The target was acetylglutamate kinase from Bacillaceae.

Target sequence: MGKTVVIKCGGSVLDELSPAFFASVNAMRKQGMEVVIVHGGGPEIGQMLKTLRVPSEFVNGLRKTTKDVLAVVEMVLSGKVNKQLASMLRQHGLPAVGVSGVDGGLLEAEPIDLAKLGYVGRVKTVRSQLLRTLLAAGYIPVISPLGIDQNGQTYNINADTAAGAVAAAIGASQLAFVTNVPGILRDGALVAEATAEMIERLIEDGVITGGMIPKVQAALSALSDALPEVMIVSGKTTFYQNGTWHGTTIRKEVGVYL

Starting minibinder sequence: MRYSEKAVERILEGIAELVSKDDMDDDEWYNIYLILEEISKIPHLRRFKEKYIERLAKYNPNSKNIRELLDILEELIEEEERR

Here is the predicted structure of the unmutated complex.
């Protein structure tokens, strides 16, 4: 039984993924690794809401997910983006199966603030049996970040937190956030490994700025005893080849407990 | 994770730079919200909130996104103070 890796792709999947991304996934599988993919869809959701003229309200920067907005979110995430990614994987010879967190109750969710935000949720429990079944059959599960509660109500879930929850629940050896940059760069050179303490210093020094801040914070937030390593890699270059990762590995503390 | 005062300043400045660019999508705003929720729990940010709010307000004072960022931060700090 090989290791399992969870890969999180951003919402602009088609714009961020090159042939090198699919080559990296192929290389993982050749090493006997199991792969699970979680994706976003924020830009596609926004565009579809405009096209369909579904009104929406923003509260604290977040789109309030009304029942009408949720219907669009569901269609875009599970129907459009999910199946586009599954099709791209198949085009590259990779055996994808597209699912959502609704399927098999995979992502049990609860609302963050129903009155203020509507049907925006957080993952309460991951029911990983569906994923284990698909992985055992040799598939790559591709998960859209919807959740569901015990009453059948669905929720829009943040893709980064969903990826972290899935990775922890299935005992993944790595969670990799696929971005458009190779990782944390200091003076143009890749920082191969970083701890939370090093990341704080890199922020203080102005090395981690702008758009890298939320990426690094998502990685730090996903770290746990169950998930001790999280990576930032580029979808534009080969980030896994011959058993070697190319990116920034973020870990909990380096051993000082001797 | 505990952030120093300098790290908090850099995080807020980096977020301000990010949101000052137009066309923020829903995923990006949600990630900003999560960062602000995390740092709002830090006591020195709450103690000196007017300092940080004034600094961010001056970054790009006519930006709708900066005003939204400030509203989020103030709301989250007030929620923490009520706990």
């Amino acid at each position: 039984m090989g290791k399992t890796v969870v890969i999180k792709c951003g919402g602009s999947v088609l714009d961020e993924l090159s042939p090198a991304f699919f080559a990296s996934v192929n290389a993982m599988r050749k090493q006997g690794m199991e792969v699970v993919i979680v994706h976003g869809g924020g830009p596609e959701i926004g565009q579809m809401l405009k096209t369909l003229r579904v009104p929406s309200e923003f509260v604290n920067g977040l789109r309030k997910t009304t029942k009408d907005v949720l219907a669009v979110v569901e269609m875009v995430l599970s129907g459009k983006v999910n199946k586009q990614l599954a099709s791209m994987l198949r085009q590259h010879g990779l055996p994808a199966v597209g699912v959502s967190g609704v399927d098999g109750g995979l992502l049990e969710a609860e609302p963050i603030d129903l009155a203020k935000l509507g049907y925006v949720g957080r993952v309460k429990t991951v029911r990983s049996q569906l994923l284990r079944t698909l992985l055992a059959a040799g598939y790559i599960p591709v998960i859209s970040p919807l959740g569901i509660d015990q009453n059948g109500q669905t929720y829009n879930i943040n893709a980064d937190t969903a990826a972290g929850a899935v990775a922890a629940a299935i005992g993944a050896s790595q969670l990799a956030f696929v971005t458009n940059v190779p990782g944390i760069l200091r003076d143009g050179a890749l920082v191969a490994e970083a701890t939370a303490e090093m990341i704080e210093r890199l922020i203080e020094d102005g090395v981690i700025t702008g758009g890298m801040i939320p990426k690094v914070q998502a990685a730090l937030s996903a770290l746990s005893d169950a998930l001790p390593e999280v990576m930032i890699v580029s979808g534009k270059t080969t980030f896994y080849q011959n058993g070697t990762w190319h990116g920034t590995t973020i870990r909990k503390e380096v051993g000082v407990y001797l | 994770m505990r952030y120093s005062e300098k790290a908090v300043e850099r995080i807020l400045e980096g977020i301000a730079e990010l949101v000052s660019k137009d066309d923020m999508d829903d995923d990006e705003w949600y990630n900003i919200y999560l960062i602000l929720e995390e740092i709002s729990k830090i006591p020195h940010l709450r103690r000196f909130k007017e300092k940080y709010i004034e600094r961010l307000a001056k970054y790009n004072p006519n930006s709708k996104n900066i005003r939204e960022l400030l509203d989020i931060l103030e709301e989250l700090i007030e929620e923490e103070e009520r706990r």

Every structure here was predicted, and every binding outcome was computed from those structures rather than measured.

The first trial put serine in place of the binder's Asp71, and the modelled interaction was essentially unchanged from the starting design, which served as the reference. The aspartate, in helix 4, had made no consistent contact with the target, and the serine only grazed target Asn60. A negative charge at this peripheral position seemed to matter little, and the swap was not kept.

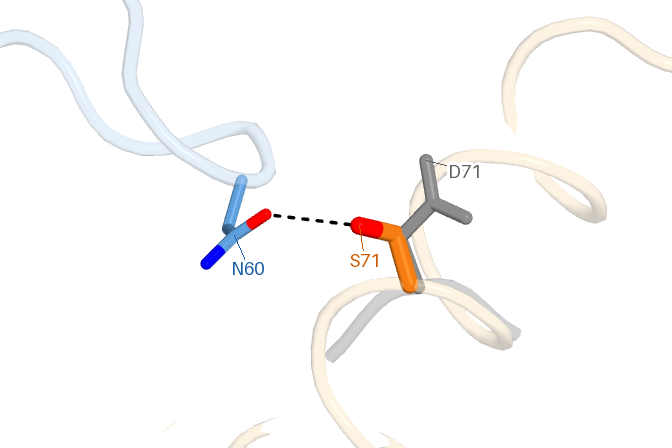
Serine in place of binder Asp71 near target Asn60, with the old side chain in gray, the new one in orange and the target residue in blue. Each close-up shows one of several predicted models, with close polar atoms joined by dashes; the discussion ignores those that don't recur across predictions.

The second trial combined leucine in place of Tyr3 with isoleucine in place of Asp27, and the modelled interaction became much weaker. In the reference, Tyr3 in the binder's opening loop rested against target Glu200 and hydrogen-bonded to target Gln217, while Asp27 in helix 2 hydrogen-bonded to the target backbone at Gly41 and Gly42. The variant could not be placed reliably on the target, so its contacts were unknown. Neither new side chain could form hydrogen bonds, a plausible cause of the decline, but the blame could not be assigned to either swap alone. Both were discarded.

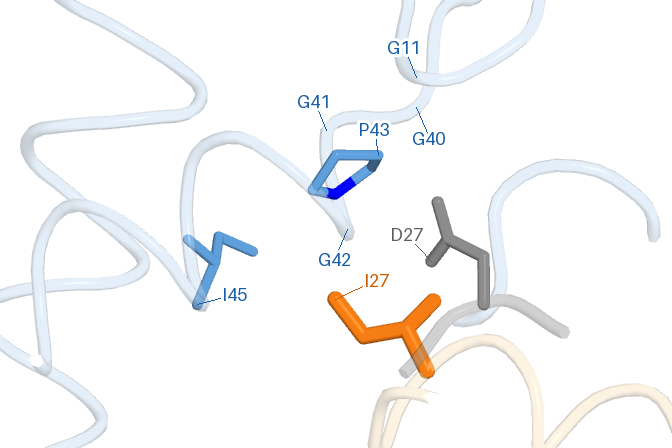
Isoleucine in place of binder Asp27, overlaid on the reference pose near target Gly40, Gly41, Gly42 and Pro43.

With glutamine in place of Asp26, in helix 2, the third trial left the modelled interaction about as strong as before. The aspartate had formed a salt bridge with target Arg63, whereas the longer, neutral glutamine hydrogen-bonded to target Arg63 and Asn156 and lay against Phe58. Neighbouring binder residues gained contacts, but binder Tyr3 lost its hydrogen bond to target Gln217, and binder Ile35 lost contact with target Pro214. Gains and losses appeared to balance, and the reference stood.

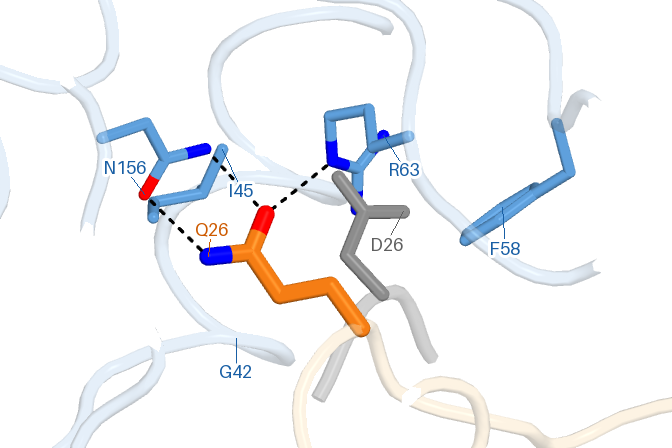
Glutamine in place of binder Asp26, with target Phe58, Arg63 and Asn156.

The fourth trial, isoleucine in place of Leu18 in helix 1, made no appreciable difference to the modelled interaction. Leucine had covered target Gly211 and Pro214, and isoleucine covered both while also reaching Gly210. This patch of glycine and proline apparently accepted either shape of nonpolar side chain. Leucine was retained.

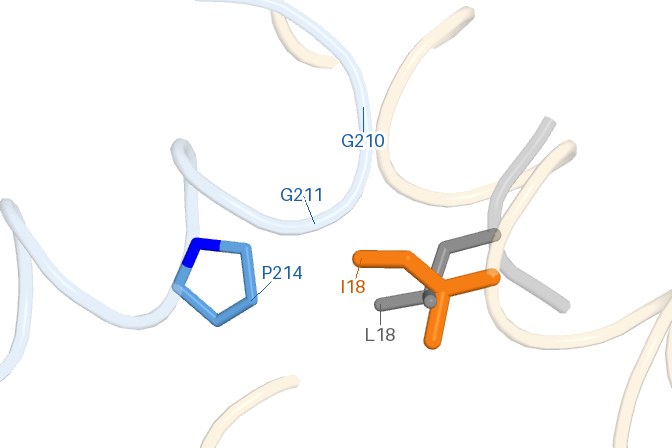
Isoleucine in place of binder Leu18, beside target Gly210, Gly211 and Pro214.

Arginine in place of Lys6 and phenylalanine in place of Leu34 came together in the fifth trial, and the modelled interaction held steady. In helix 1, arginine preserved the lysine's positive charge and its contact with target Glu204, adding a hydrogen bond to that residue's backbone. In helix 2, position 34 traded a glancing contact with target Thr161 for one with Ser221, and binder Ile35 lost its packing against target Ile213. The added hydrogen bond brought no net benefit in this pairing, and neither swap was adopted.

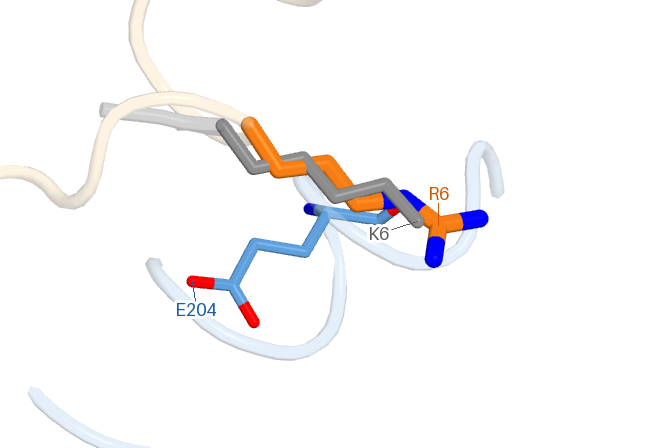
Arginine in place of binder Lys6, next to target Glu204.

The sixth trial introduced leucine in place of Arg10 and valine in place of Asp26, which together weakened the modelled interaction. In helix 1, leucine still lay against target Ile203 and Glu204 but could not supply the arginine's hydrogen bond to the Glu204 backbone. Valine gave up the salt bridge to target Arg63 and only brushed that residue and Asn156. Because glutamine had been tolerated at position 26, any cost there probably reflected the loss of polar bonding and packing more than charge alone. The two effects were not separated, and both swaps were dropped.

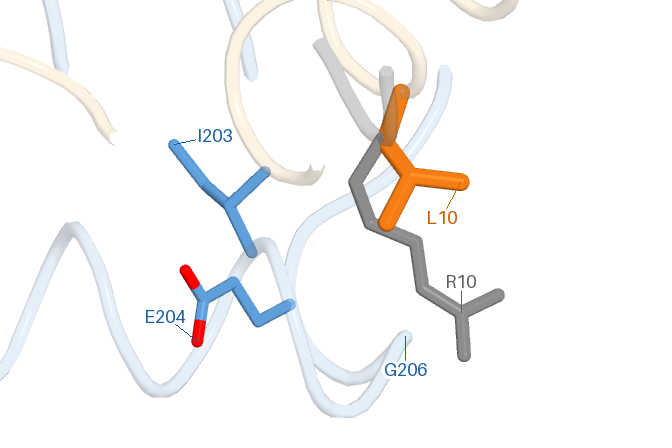
Leucine in place of binder Arg10, with target Ile203, Glu204 and Gly206.

Threonine in place of Ile35, the seventh trial, gave a modelled interaction comparable to the reference. From helix 2, isoleucine had reached target Ile213, Pro214 and Gln217, while the smaller, more polar threonine kept only Gln217. Binder Ile32 came into contact with target Pro214, perhaps compensating. The full bulk of isoleucine thus seemed dispensable, although the swap was not carried forward.

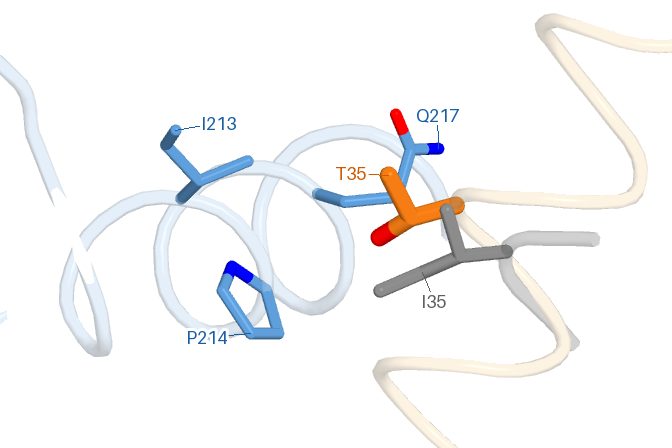
Threonine in place of binder Ile35, near target Ile213, Pro214 and Gln217.

The eighth trial put valine in place of Ile35, and the modelled interaction grew stronger. Valine, one carbon smaller, no longer reached target Ile213 but stayed against Pro214 and Gln217. Elsewhere, binder Tyr3 gained contact with target Ile203, and binder Leu18 with target Gly210. A shorter side chain may have let the binder settle more closely. Since the similarly sized threonine had brought no gain, remaining nonpolar probably mattered too. This variant became the reference.

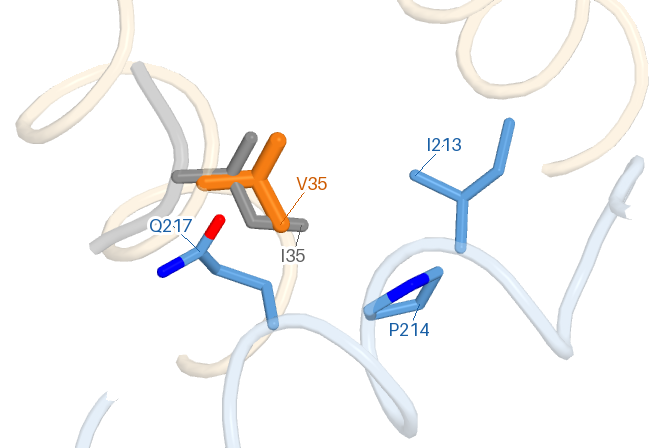
Valine in place of binder Ile35, near target Ile213, Pro214 and Gln217.

In the ninth trial, isoleucine in place of Tyr30 left the modelled interaction level with the new reference. This helix 2 position kept its contact with target Asn158 but exchanged Leu62 for Leu117. Among other adjustments, binder Glu37 formed a salt bridge with target Arg122, while binder Trp29 lost contact with target Gly61 and binder Asn31 lost its hydrogen bond to target Asp160. Removing the aromatic ring seemed to redistribute contacts without improving the fit, and tyrosine stayed.

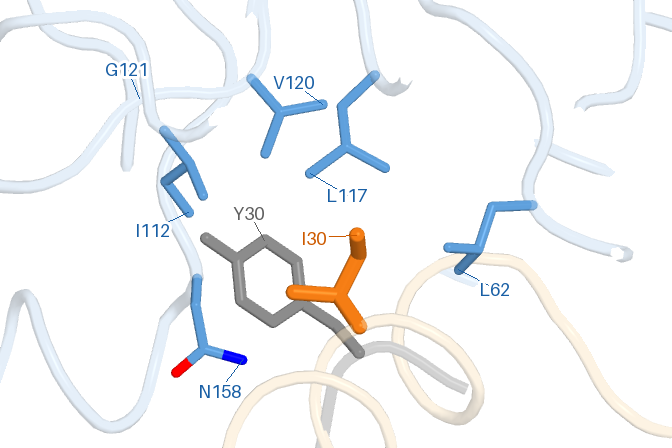
Isoleucine in place of binder Tyr30, among target Leu62, Leu117 and Asn158.

Aspartate in place of Glu79, in helix 4, had no clear effect on the modelled interaction in the tenth trial. The glutamate had formed a salt bridge with target Lys116 in the starting design, but in the current reference it only skimmed that lysine. The shorter aspartate made no lasting target contact. There had presumably been little left to lose, and the reference was unchanged.

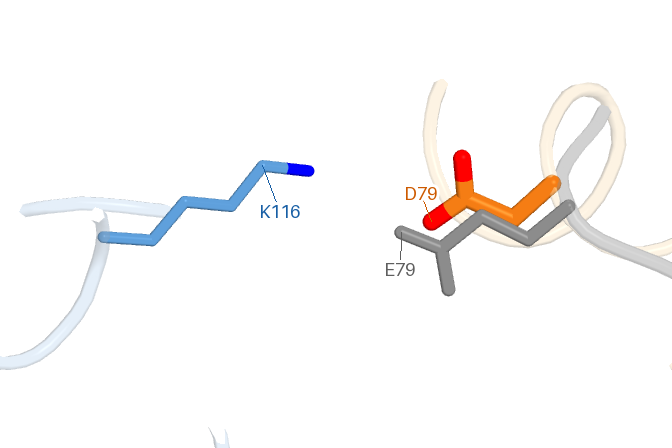
Aspartate in place of binder Glu79, with target Lys116.

The eleventh trial paired lysine in place of Asp23 with aspartate in place of Ile72, and the result was a stronger modelled interaction. Position 23, in the loop before helix 2, made no persistent target contact with either side chain. In helix 4, isoleucine had rested on target Asn60, whereas aspartate only lightly touched Asn60 and Gly61. Binder Ile32 also gained contact with target Pro214. These contacts did not readily explain the gain, which may have involved altered surface charge or a small shift in pose. Neither swap could be credited alone, and both joined Val35 in the reference.

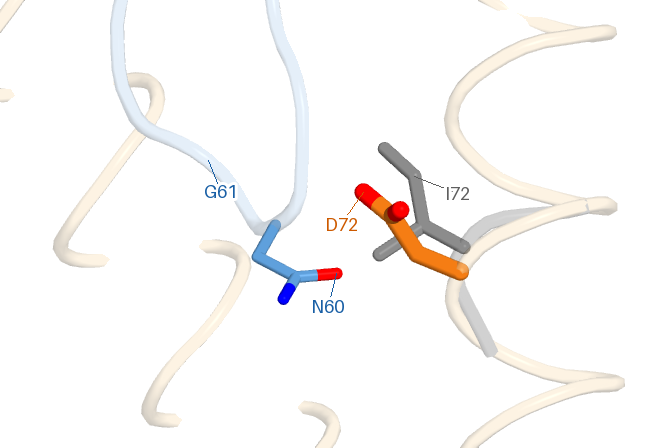
Aspartate in place of binder Ile72, beside target Asn60 and Gly61.

When the twelfth trial put glutamate in place of Ala7, the modelled interaction weakened. The small alanine in helix 1 had sat just within reach of target Glu200, Ile203 and Glu204. Glutamate pressed against Glu204, bringing like charges together. The binder's opening loop also loosened: Met1 lost contact with target Ala196, while Tyr3 lost its packing and Ser4 its backbone hydrogen bond with target Glu200. Repulsion and added bulk were the likely causes, and alanine was kept.

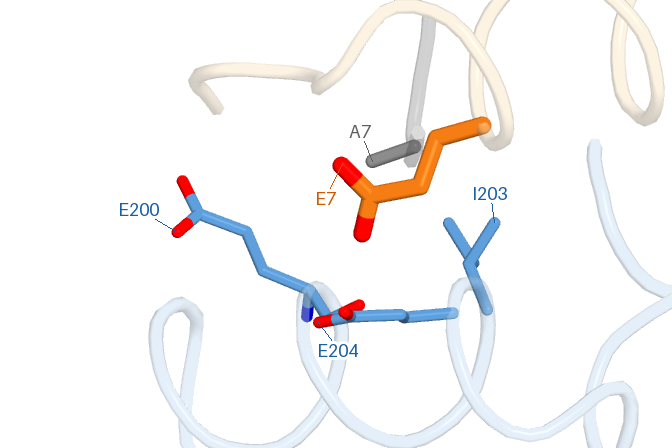
Glutamate in place of binder Ala7, facing target Glu200, Ile203 and Glu204.

The thirteenth trial, alanine in place of Leu36 in helix 2, also yielded a weaker modelled interaction. Neither side chain made sustained contact with the target, so the interface contacts offered no explanation. The leucine may have supported the binder's own fold, holding helix 2 in position. The swap was rejected.

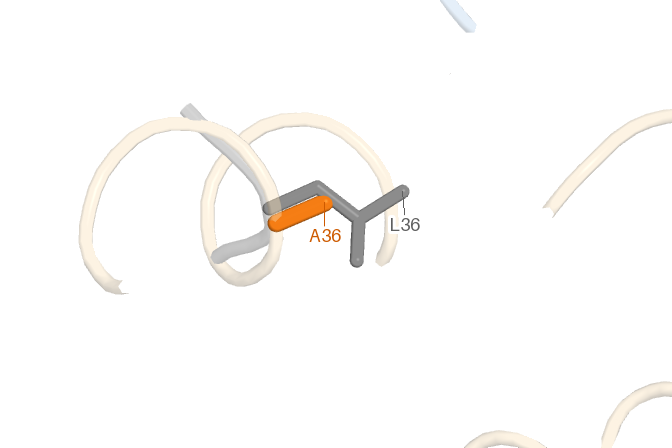
Alanine in place of binder Leu36, with no target residue near enough to be drawn.

Valine in place of Arg10 made the modelled interaction weaker in the fourteenth trial. Arginine had stretched along target Ile203, Glu204 and Gly206 and hydrogen-bonded to the Glu204 backbone, whereas valine reached only Ile203. Farther away, binder Asp25 lost contact with target Pro43, and binder Trp29 with target Gly61. This single swap suggested that position 10 needed length and a hydrogen-bond donor, consistent with the earlier decline when leucine was tried there as part of a pair. Arginine remained.

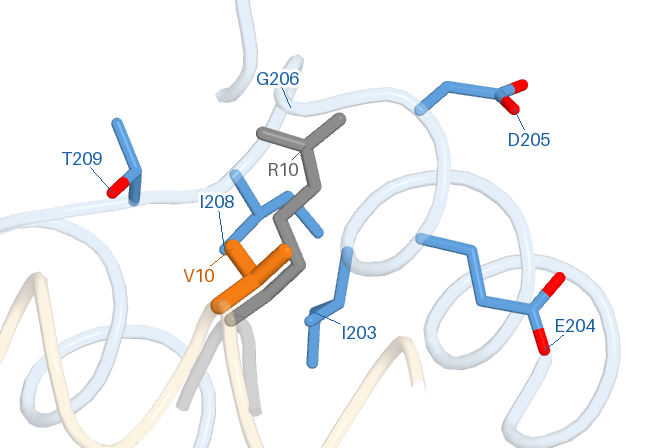
Valine in place of binder Arg10, with target Ile203, Glu204 and Gly206.

The best design overall came from the eleventh trial and carried lysine in place of Asp23, valine in place of Ile35 and aspartate in place of Ile72. Its modelled interaction was much stronger than that of the starting design, and its interface was predicted with confidence.

Final sequence: MRYSEKAVERILEGIAELVSKDKMDDDEWYNIYLVLEEISKIPHLRRFKEKYIERLAKYNPNSKNIRELLDDLEELIEEEERR

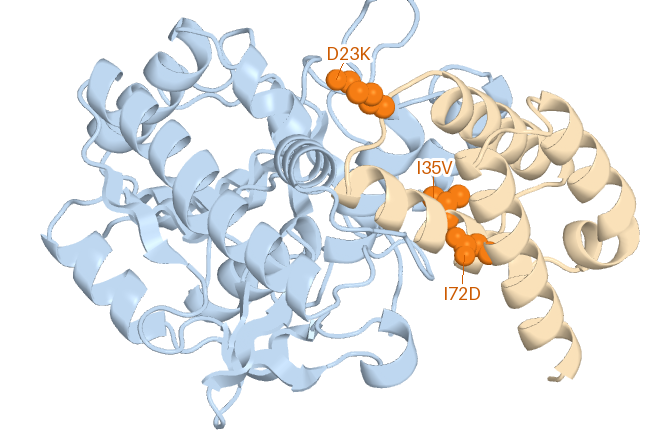
The whole final complex, with the target in pale blue, the binder in pale orange and the side chains that differ from the start as orange spheres.

Taken together, the predictions favored a binder whose opening loop and first helix complemented the target helix bearing Glu200, Ile203 and Glu204. This meant a long hydrogen-bond donor, arginine, at binder position 10 and a small, uncharged residue at 7, with Tyr3, Ser4 and a basic residue at 6 alongside. Around target Pro214 and Gln217, they favored modest nonpolar side chains: leucine or isoleucine at binder position 18, and valine at 35, the only swap that helped when tested alone.

The start of helix 2 carried a polar network. In the final model, binder Asp26 paired with target Arg63, though glutamine had served about as well. Binder Asp27 engaged target Lys8, Asn158 and the Ala159 backbone, and binder Asn31 hydrogen-bonded to target Asp160. Nearby, the binder's Trp29, Tyr30 and Tyr33 covered the target loop from Phe58 to Leu62, with isoleucine tolerated at 30, and its Glu75 paired with target Lys116. The predictions also favored binder Lys23 and Asp72 as a pair, and retaining Leu36 despite its lack of target contact. They disfavored an acidic side chain at position 7, valine at 10, and paired swaps that put purely nonpolar side chains at the hydrogen-bonding positions 3 and 27 or 10 and 26.